# Designing a minibinder for ribosomal RNA large subunit methyltransferase H

The target is ribosomal RNA large subunit methyltransferase H: MEITIVAVGKIKERYLKEGIAEYLKRLSPYARLAVIEVDDENAPENLSPAEAEKVVKKEGERILAKITPSSFVIALDLKGKNLSSEEFAHFISEKNLYGQSKLTFIIGGSLGLSREVLERADFKLSFGRMTYPHQLMRLILLEQIYRAFKIIRGEPYHK

The starting minibinder is: QYHFSFDDGSYDLHHMYEFIKRLYEDLKRRVDDDDDDDDDDKEQFKQFEKFFFDFEREYYRAMQ

Computed backbone of the complex, before any changes:
Amino acid sequence: MEITIVAVGKIKERYLKEGIAEYLKRLSPYARLAVIEVDDENAPENLSPAEAEKVVKKEGERILAKITPSSFVIALDLKGKNLSSEEFAHFISEKNLYGQSKLTFIIGGSLGLSREVLERADFKLSFGRMTYPHQLMRLILLEQIYRAFKIIRGEPYHK
Amino acid sequence: QYHFSFDDGSYDLHHMYEFIKRLYEDLKRRVDDDDDDDDDDKEQFKQFEKFFFDFEREYYRAMQ
Repeated sequence: MEITIVAVGKIKERYLKEGIAEYLKRLSPYARLAVIEVDDENAPENLSPAEAEKVVKKEGERILAKITPSSFVIALDLKGKNLSSEEFAHFISEKNLYGQSKLTFIIGGSLGLSREVLERADFKLSFGRMTYPHQLMRLILLEQIYRAFKIIRGEPYHK
Repeated sequence: QYHFSFDDGSYDLHHMYEFIKRLYEDLKRRVDDDDDDDDDDKEQFKQFEKFFFDFEREYYRAMQ
């Protein structure tokens, strides 16, 4: 199974870089993982709605350019479907079983995802209504994918 | 509202909390050590600590 994570922005925090590297290492026996960073746009807090839309659209164009047309696309979105760890594991297992062996997860920048990215997504996933720092979302996603593979394989970790 | 399923408790929320709490404890230990004088690491810890206390408060509220 191939899993690509397309995320907006660079990770600057040392603990996040180290955590991401650790989970990529843990995941290597289960799947071929890649993380693709696309550039963020500089977005001051006092953006007009029109300025915000331009930022999100530009980031969206960069995201879309990195998506393999044949991949199944999962967008992380606060309004997306809420899955338990067991449901997420089942979701991943079913995609692999039914020929969708290329998954692309999308993590937006601080202003979220463009309409075009959301329309390209085959599924919208939510980790709930909590606001996480968007750079932390990369680490959270990797840990949840690792947990999903441990559940799929019946290996100790989830309990 | 949290998005994780609950059966007799916050099973998935509990695992998320444990993951984030261990990350906080590890980061706190690194900052408390004199091995690293980097001011950026201290500022990053303060930002994460603020997030963690807010997250922990919401976790305990959900467990009631």

All structures here are computed rather than measured, and each change in binding reflects how a structure prediction model rates that variant's interface.

## Variant 1: G9E

G9E is predicted to improve binding and becomes the working design. Neither residue makes steady target contact from this spot in the binder's first helix, so contacts don't explain the gain. Glutamate suits a helix better than glycine, which may help.

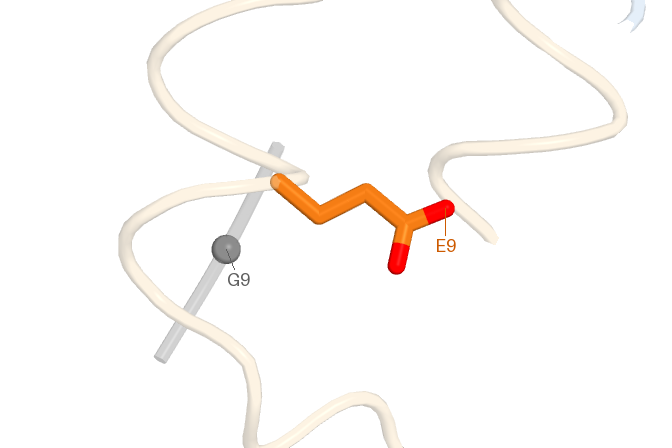
G9E with the old binder laid onto the new pose, old in gray and new in orange; target residues, blue in these close-ups, are too distant to appear. In every panel, a dashed line is a polar contact in that particular model; a bond that most other predictions lack is treated as absent in the text.

## Variant 2: F4L + Y11R

With F4L + Y11R, the modelled interaction gets stronger, and both swaps stay. The binder's loop position 4 has no steady contact before or after. In the first helix, arginine gives up tyrosine's contacts with target H158 and K159 without finding a firm partner, leaving the gain unexplained.

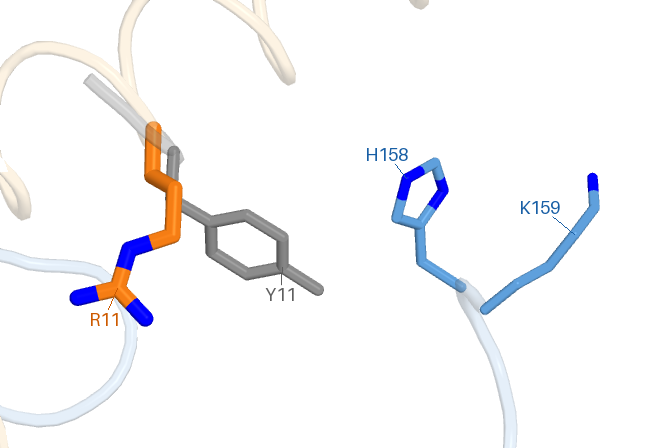
Y11R with target H158 and K159.

## Variant 3: R30M + F55L + E58D

R30M + F55L + E58D brings a large predicted loss and is dropped. The model can no longer place the binder reliably. In the working design, R30 in the first helix forms a salt bridge with target E18, while in the second helix F55 rests against target M130 and Y132, and E58 against M130. Losing the charge or shrinking either of the other side chains could be responsible.

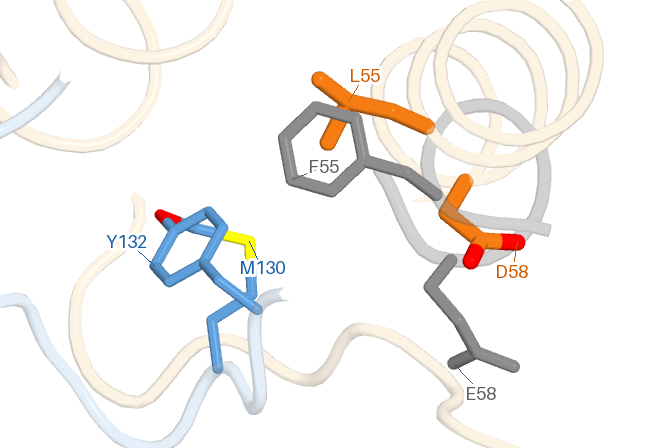
F55L and E58D with target M130 and Y132.

## Variant 4: D12E + D33N + Q44H

D12E + D33N + Q44H is more likely to bind, by the model, and is carried forward. The binder's E12 keeps aspartate's hydrogen bonds to target S85 and also nestles against S84 and S85, though it remains near the like-charged E86. Its extra reach may help, but the swaps are not separated. Binder position 33 stays out of contact, and H44 touches target E13 as glutamine did.

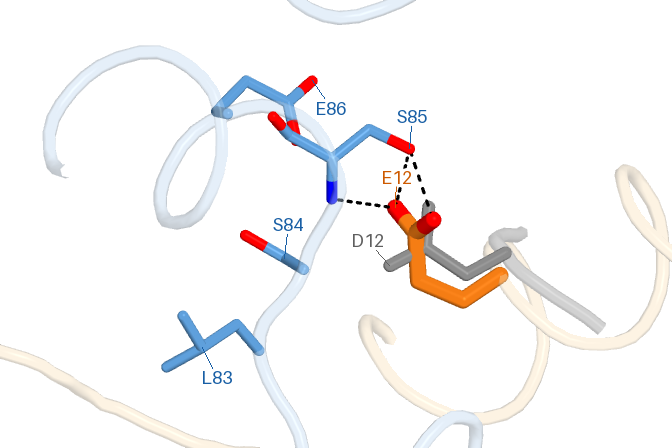
D12E with target L83, S84, S85 and E86.

## Variant 5: R11K + R30M + F48Y

R11K + R30M + F48Y is predicted to impair binding sharply, so the working design stands. The binder's R11, which by now pairs with target E86, loses that salt bridge as lysine. M30 touches target Y15 and E18 but cannot match arginine's charge. In the second helix, Y48 keeps phenylalanine's contact with target L136 and loses Y15. Weaker charge pairing is a plausible cause.

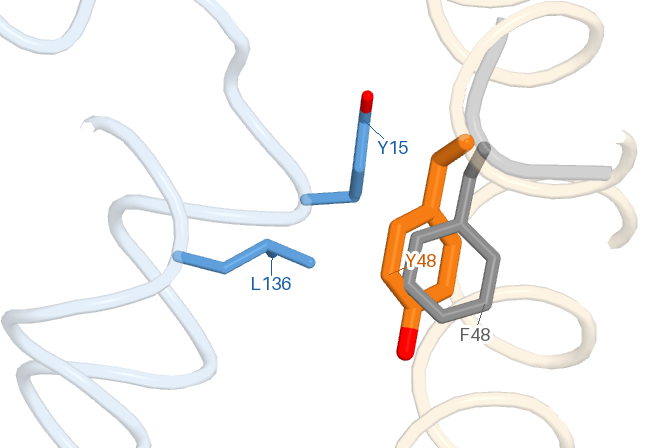
F48Y with target Y15 and L136.

## Variant 6: E58N

E58N alone is predicted to be neutral and is not adopted. Asparagine meets target M130 just as glutamate does, suggesting that this contact needs no negative charge.

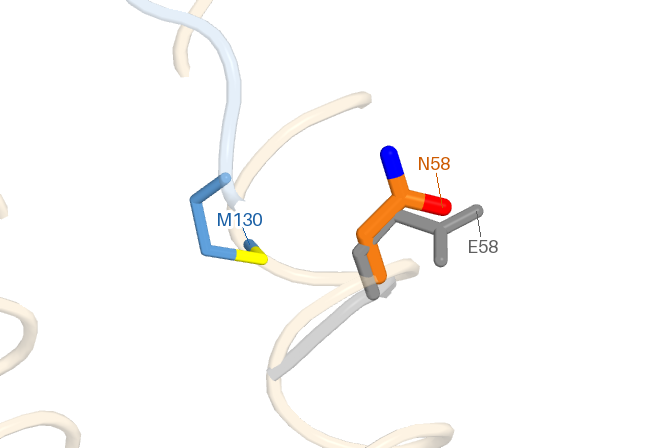
E58N with target M130.

## Variant 7: E12N + L27D

E12N + L27D is far less likely to bind, by the model, and is discarded with no dependable placement on the target. Shortening the binder's E12 may disturb its hydrogen bonds to target S85. Aspartate at 27, further along the first helix, puts a charge where leucine lay against the ring of target Y15, which could also be costly.

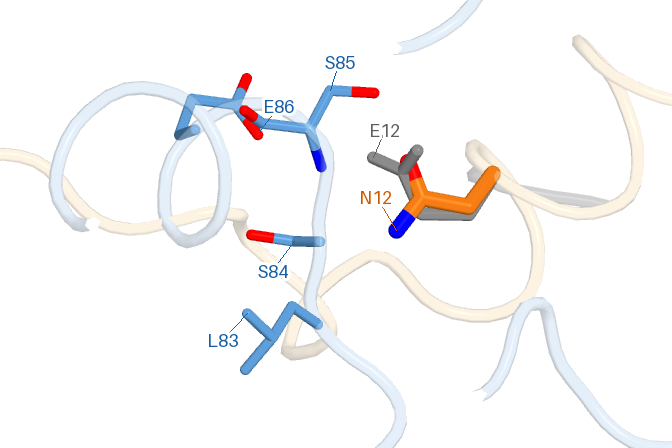
E12N laid onto the earlier design's pose, with target L83, S84, S85 and E86.

## Variant 8: R30Y + E58F

R30Y + E58F is predicted to be strongly deleterious, and neither swap is kept. The binding arrangement becomes uncertain. Tyrosine cannot reproduce the salt bridge from binder R30 to target E18, and phenylalanine brings a bulky ring to the position beside target M130. Either could explain the loss.

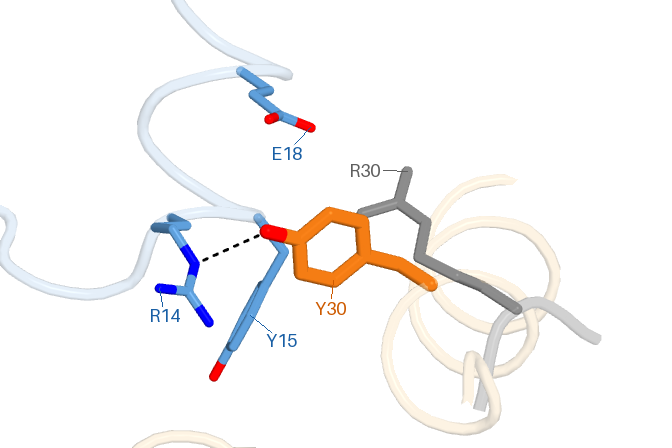
R30Y with target R14, Y15 and E18.

## Variant 9: H3K + F51W + E58I

The modelled interaction gets much weaker with H3K + F51W + E58I, which is set aside. Binder position 3 has no steady contact either way. W51, in the second helix, keeps phenylalanine's partners, target Y132, P133 and L136, and I58 still meets M130. Elsewhere, binder L13 and L23 lose target M130 and Y15 respectively, while other contacts form. Nothing clearly singles out one swap.

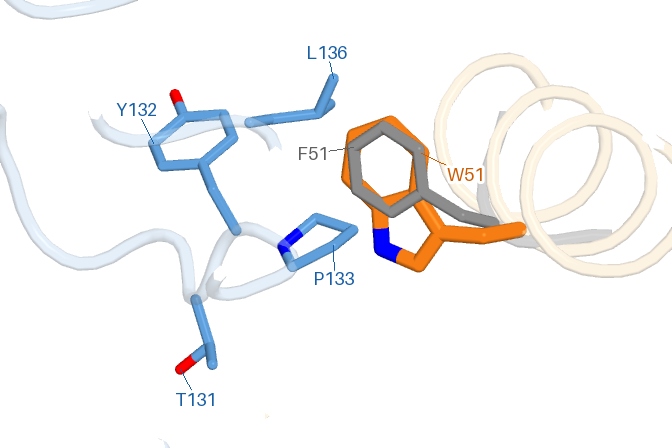
F51W with target T131, Y132, P133 and L136.

## Variant 10: L13M + L27Q

L13M + L27Q leaves predicted binding about the same, so the working design is unchanged. In the first helix, M13 trades leucine's contact with target M130 for a glancing touch on R129. Q27 still lies against target Y15, so an uncharged polar residue appears tolerable there.

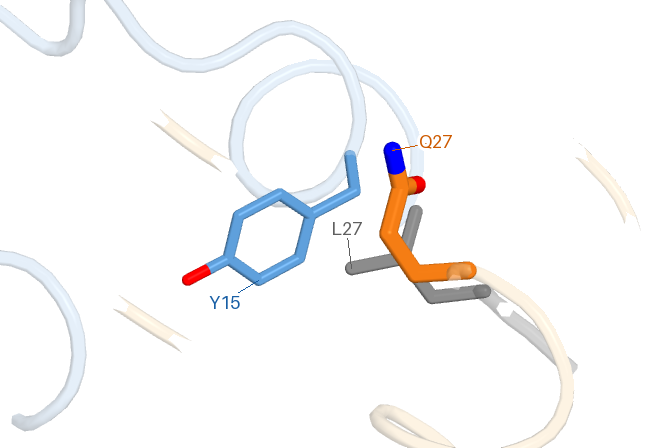
L27Q with target Y15.

## Variant 11: Y2F + F19L

Y2F + F19L gives a steep predicted loss and goes no further. Binder position 2 has no steady contact in either version. F19, in the first helix, sits among target Y23, L139, I140 and E143, whereas leucine reaches only I140 and E143. The binder shifts, and its R11 loses the salt bridge to target E86. The aromatic ring may be what holds this helix in register.

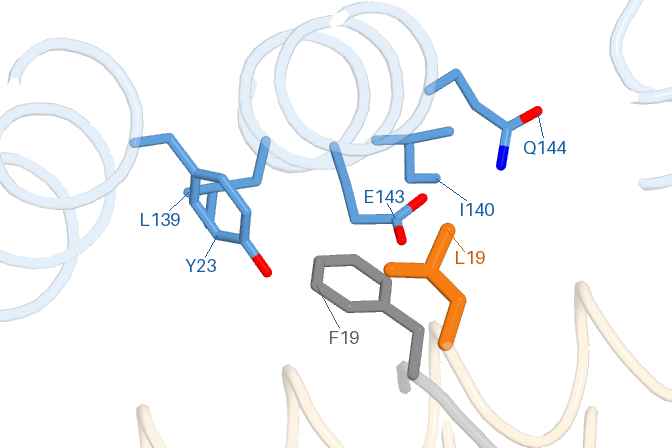
F19L with target Y23, L139, I140, E143 and Q144.

## Variant 12: R11N + I20Y

R11N + I20Y is predicted to impair binding severely and is left behind. The model finds no convincing way to seat it. Asparagine removes the charge that pairs binder R11 with target E86, and tyrosine may be too large for the first-helix site where I20 meets target I140.

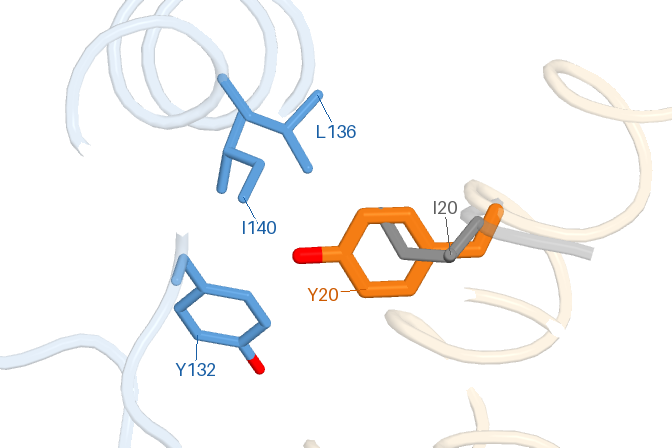
I20Y with target Y132, L136 and I140.

## Variant 13: L27V + F51W

L27V + F51W yields a predicted gain and becomes the working design. The binder's V27 stays against target Y15, and W51 against Y132, P133 and L136. Contacts shift elsewhere: binder L4 gains target L83 and S84, and M16 gains F127, while binder I20, L23 and F48 each lose a contact. Tryptophan's broad ring may suit this nonpolar patch, but its poor showing in variant 9 suggests that the accompanying swaps matter.

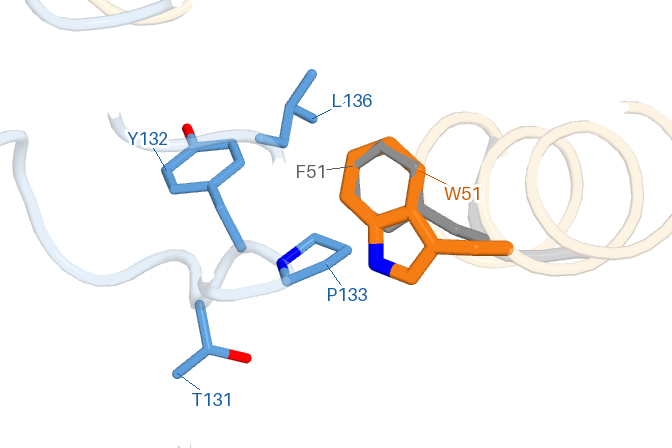
F51W with target T131, Y132, P133 and L136.

## Variant 14: M16I + E58N

The model sees little difference with M16I + E58N, and the pair is not taken up. In the first helix, I16 keeps methionine's contacts with target F127, Y132 and I140, consistent with one hydrophobic side chain standing in for another. Binder N58 still touches target M130.

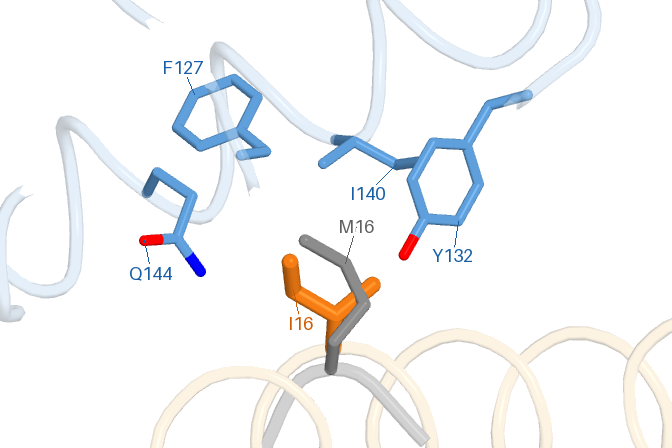
M16I with target F127, Y132, I140 and Q144.

## Variant 15: E58N

E58N, tried alone on the current working design, is predicted to impair binding, so glutamate stays. The contact with target M130 survives, but binder D41, H44 and F48 lose touch with target R14, K12 and Y15 respectively, as other contacts form. Local contacts don't explain the loss. Since the swap looked neutral in variant 6, its effect seems to depend on the surrounding sequence.

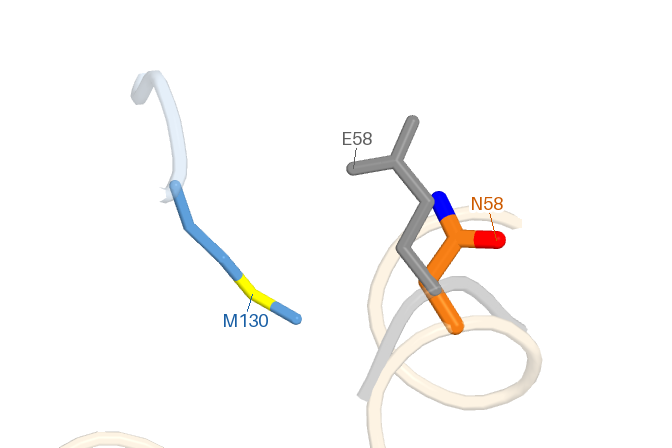
E58N with target M130.

## Variant 16: F6K + M16I + D37V

F6K + M16I + D37V is predicted to be beneficial, and all three are kept. Binder position 6 has no steady contact before or after, and I16 retains target F127, Y132 and I140. In the binder's connecting loop, V37 gives up a salt bridge and only grazes target R14, but neighboring D36 gains a backbone hydrogen bond to it. Binder I20 and L23 regain target I140 and Y15. This resettling may account for the gain, though no single swap can be credited.

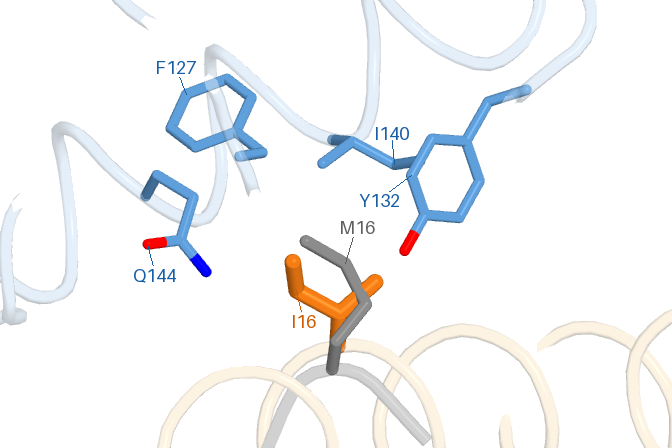
M16I with target F127, Y132, I140 and Q144.

## Variant 17: I16W + F19Y + W51V

With I16W + F19Y + W51V, the modelled interaction weakens greatly, and the working design holds. The binder's W16 leaves target F127 and Y132, lying against I140, E143 and Q144 instead. Y19 hydrogen-bonds to target Y23 but loses L139 and E143. The small V51 no longer reaches target Y132, and binder E12 loses contacts at S84 and S85. Together, the swaps seem to spoil the fit of the hydrophobic core.

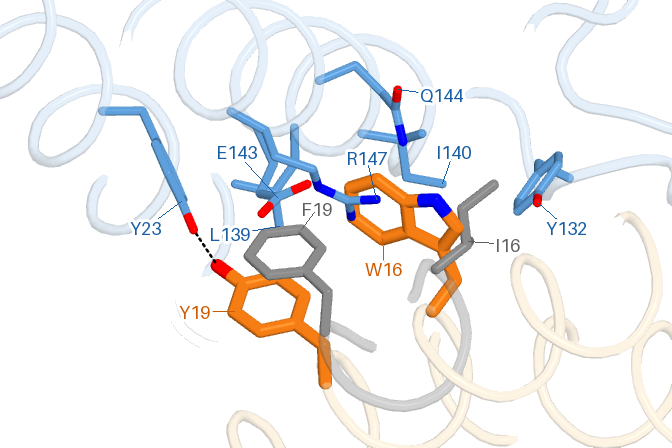
I16W and F19Y with target Y23, Y132, L139, I140, E143, Q144 and R147.

## Variant 18: V27A + F48L

V27A + F48L makes no appreciable difference to predicted binding and is not retained. Both smaller side chains still touch target Y15, suggesting that this site is forgiving about size.

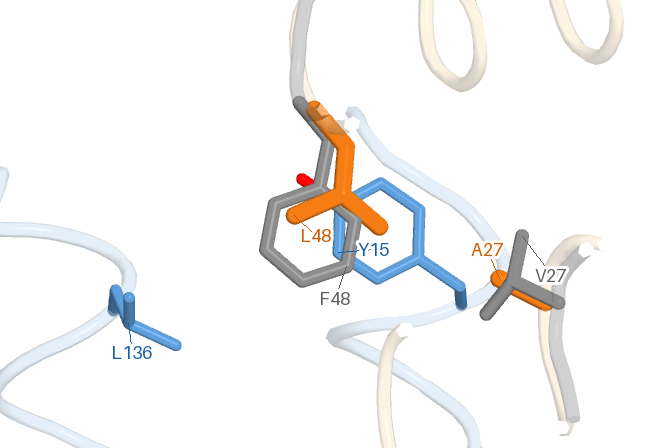
F48L and V27A with target Y15 and L136.

## The resulting design

Variant 16 is the best overall, with a confidently modelled interface and far better predicted binding than the start: QYHLSKDDESRELHHIYEFIKRLYEDVKRRVDNDDDVDDDDKEHFKQFEKWFFDFEREYYRAMQ

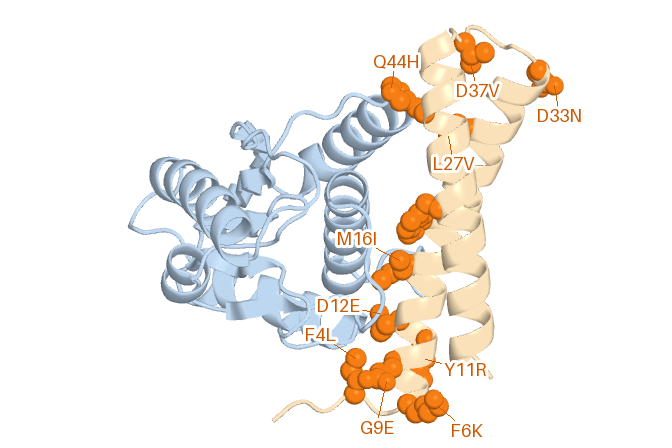
The whole final complex, with the target pale blue, the binder pale orange and side chains that differ from the start as orange spheres.

## What this target wants from a binder

The predictions favor a hydrophobic face spanning both binder helices. F19 fits against target Y23, L139 and E143, and medium-sized nonpolar residues at 16 and 20 cover target Y132 and I140. Aromatic residues at 51 and 55 meet the target's M130-to-P133 loop, with W51 also reaching L136. Binder positions 23, 27 and 48 gather around target Y15, where 27 and 48 tolerate smaller side chains.

Around this core, the model favors glutamate at binder position 12 for hydrogen bonds to target S85, arginine at 30 to pair with target E18, and acidic residues at 36 and 41 facing target R14. In the final model, binder E9 also pairs with target R129, and E58 remains the safest choice beside target M130.

The predictions argue against replacing the binder's F19, R11 or R30, putting large rings at 16, 20 or 58, shrinking 51 or 55, and placing a negative charge at 27. These warnings all come from combined swaps, so each is a lead to test individually.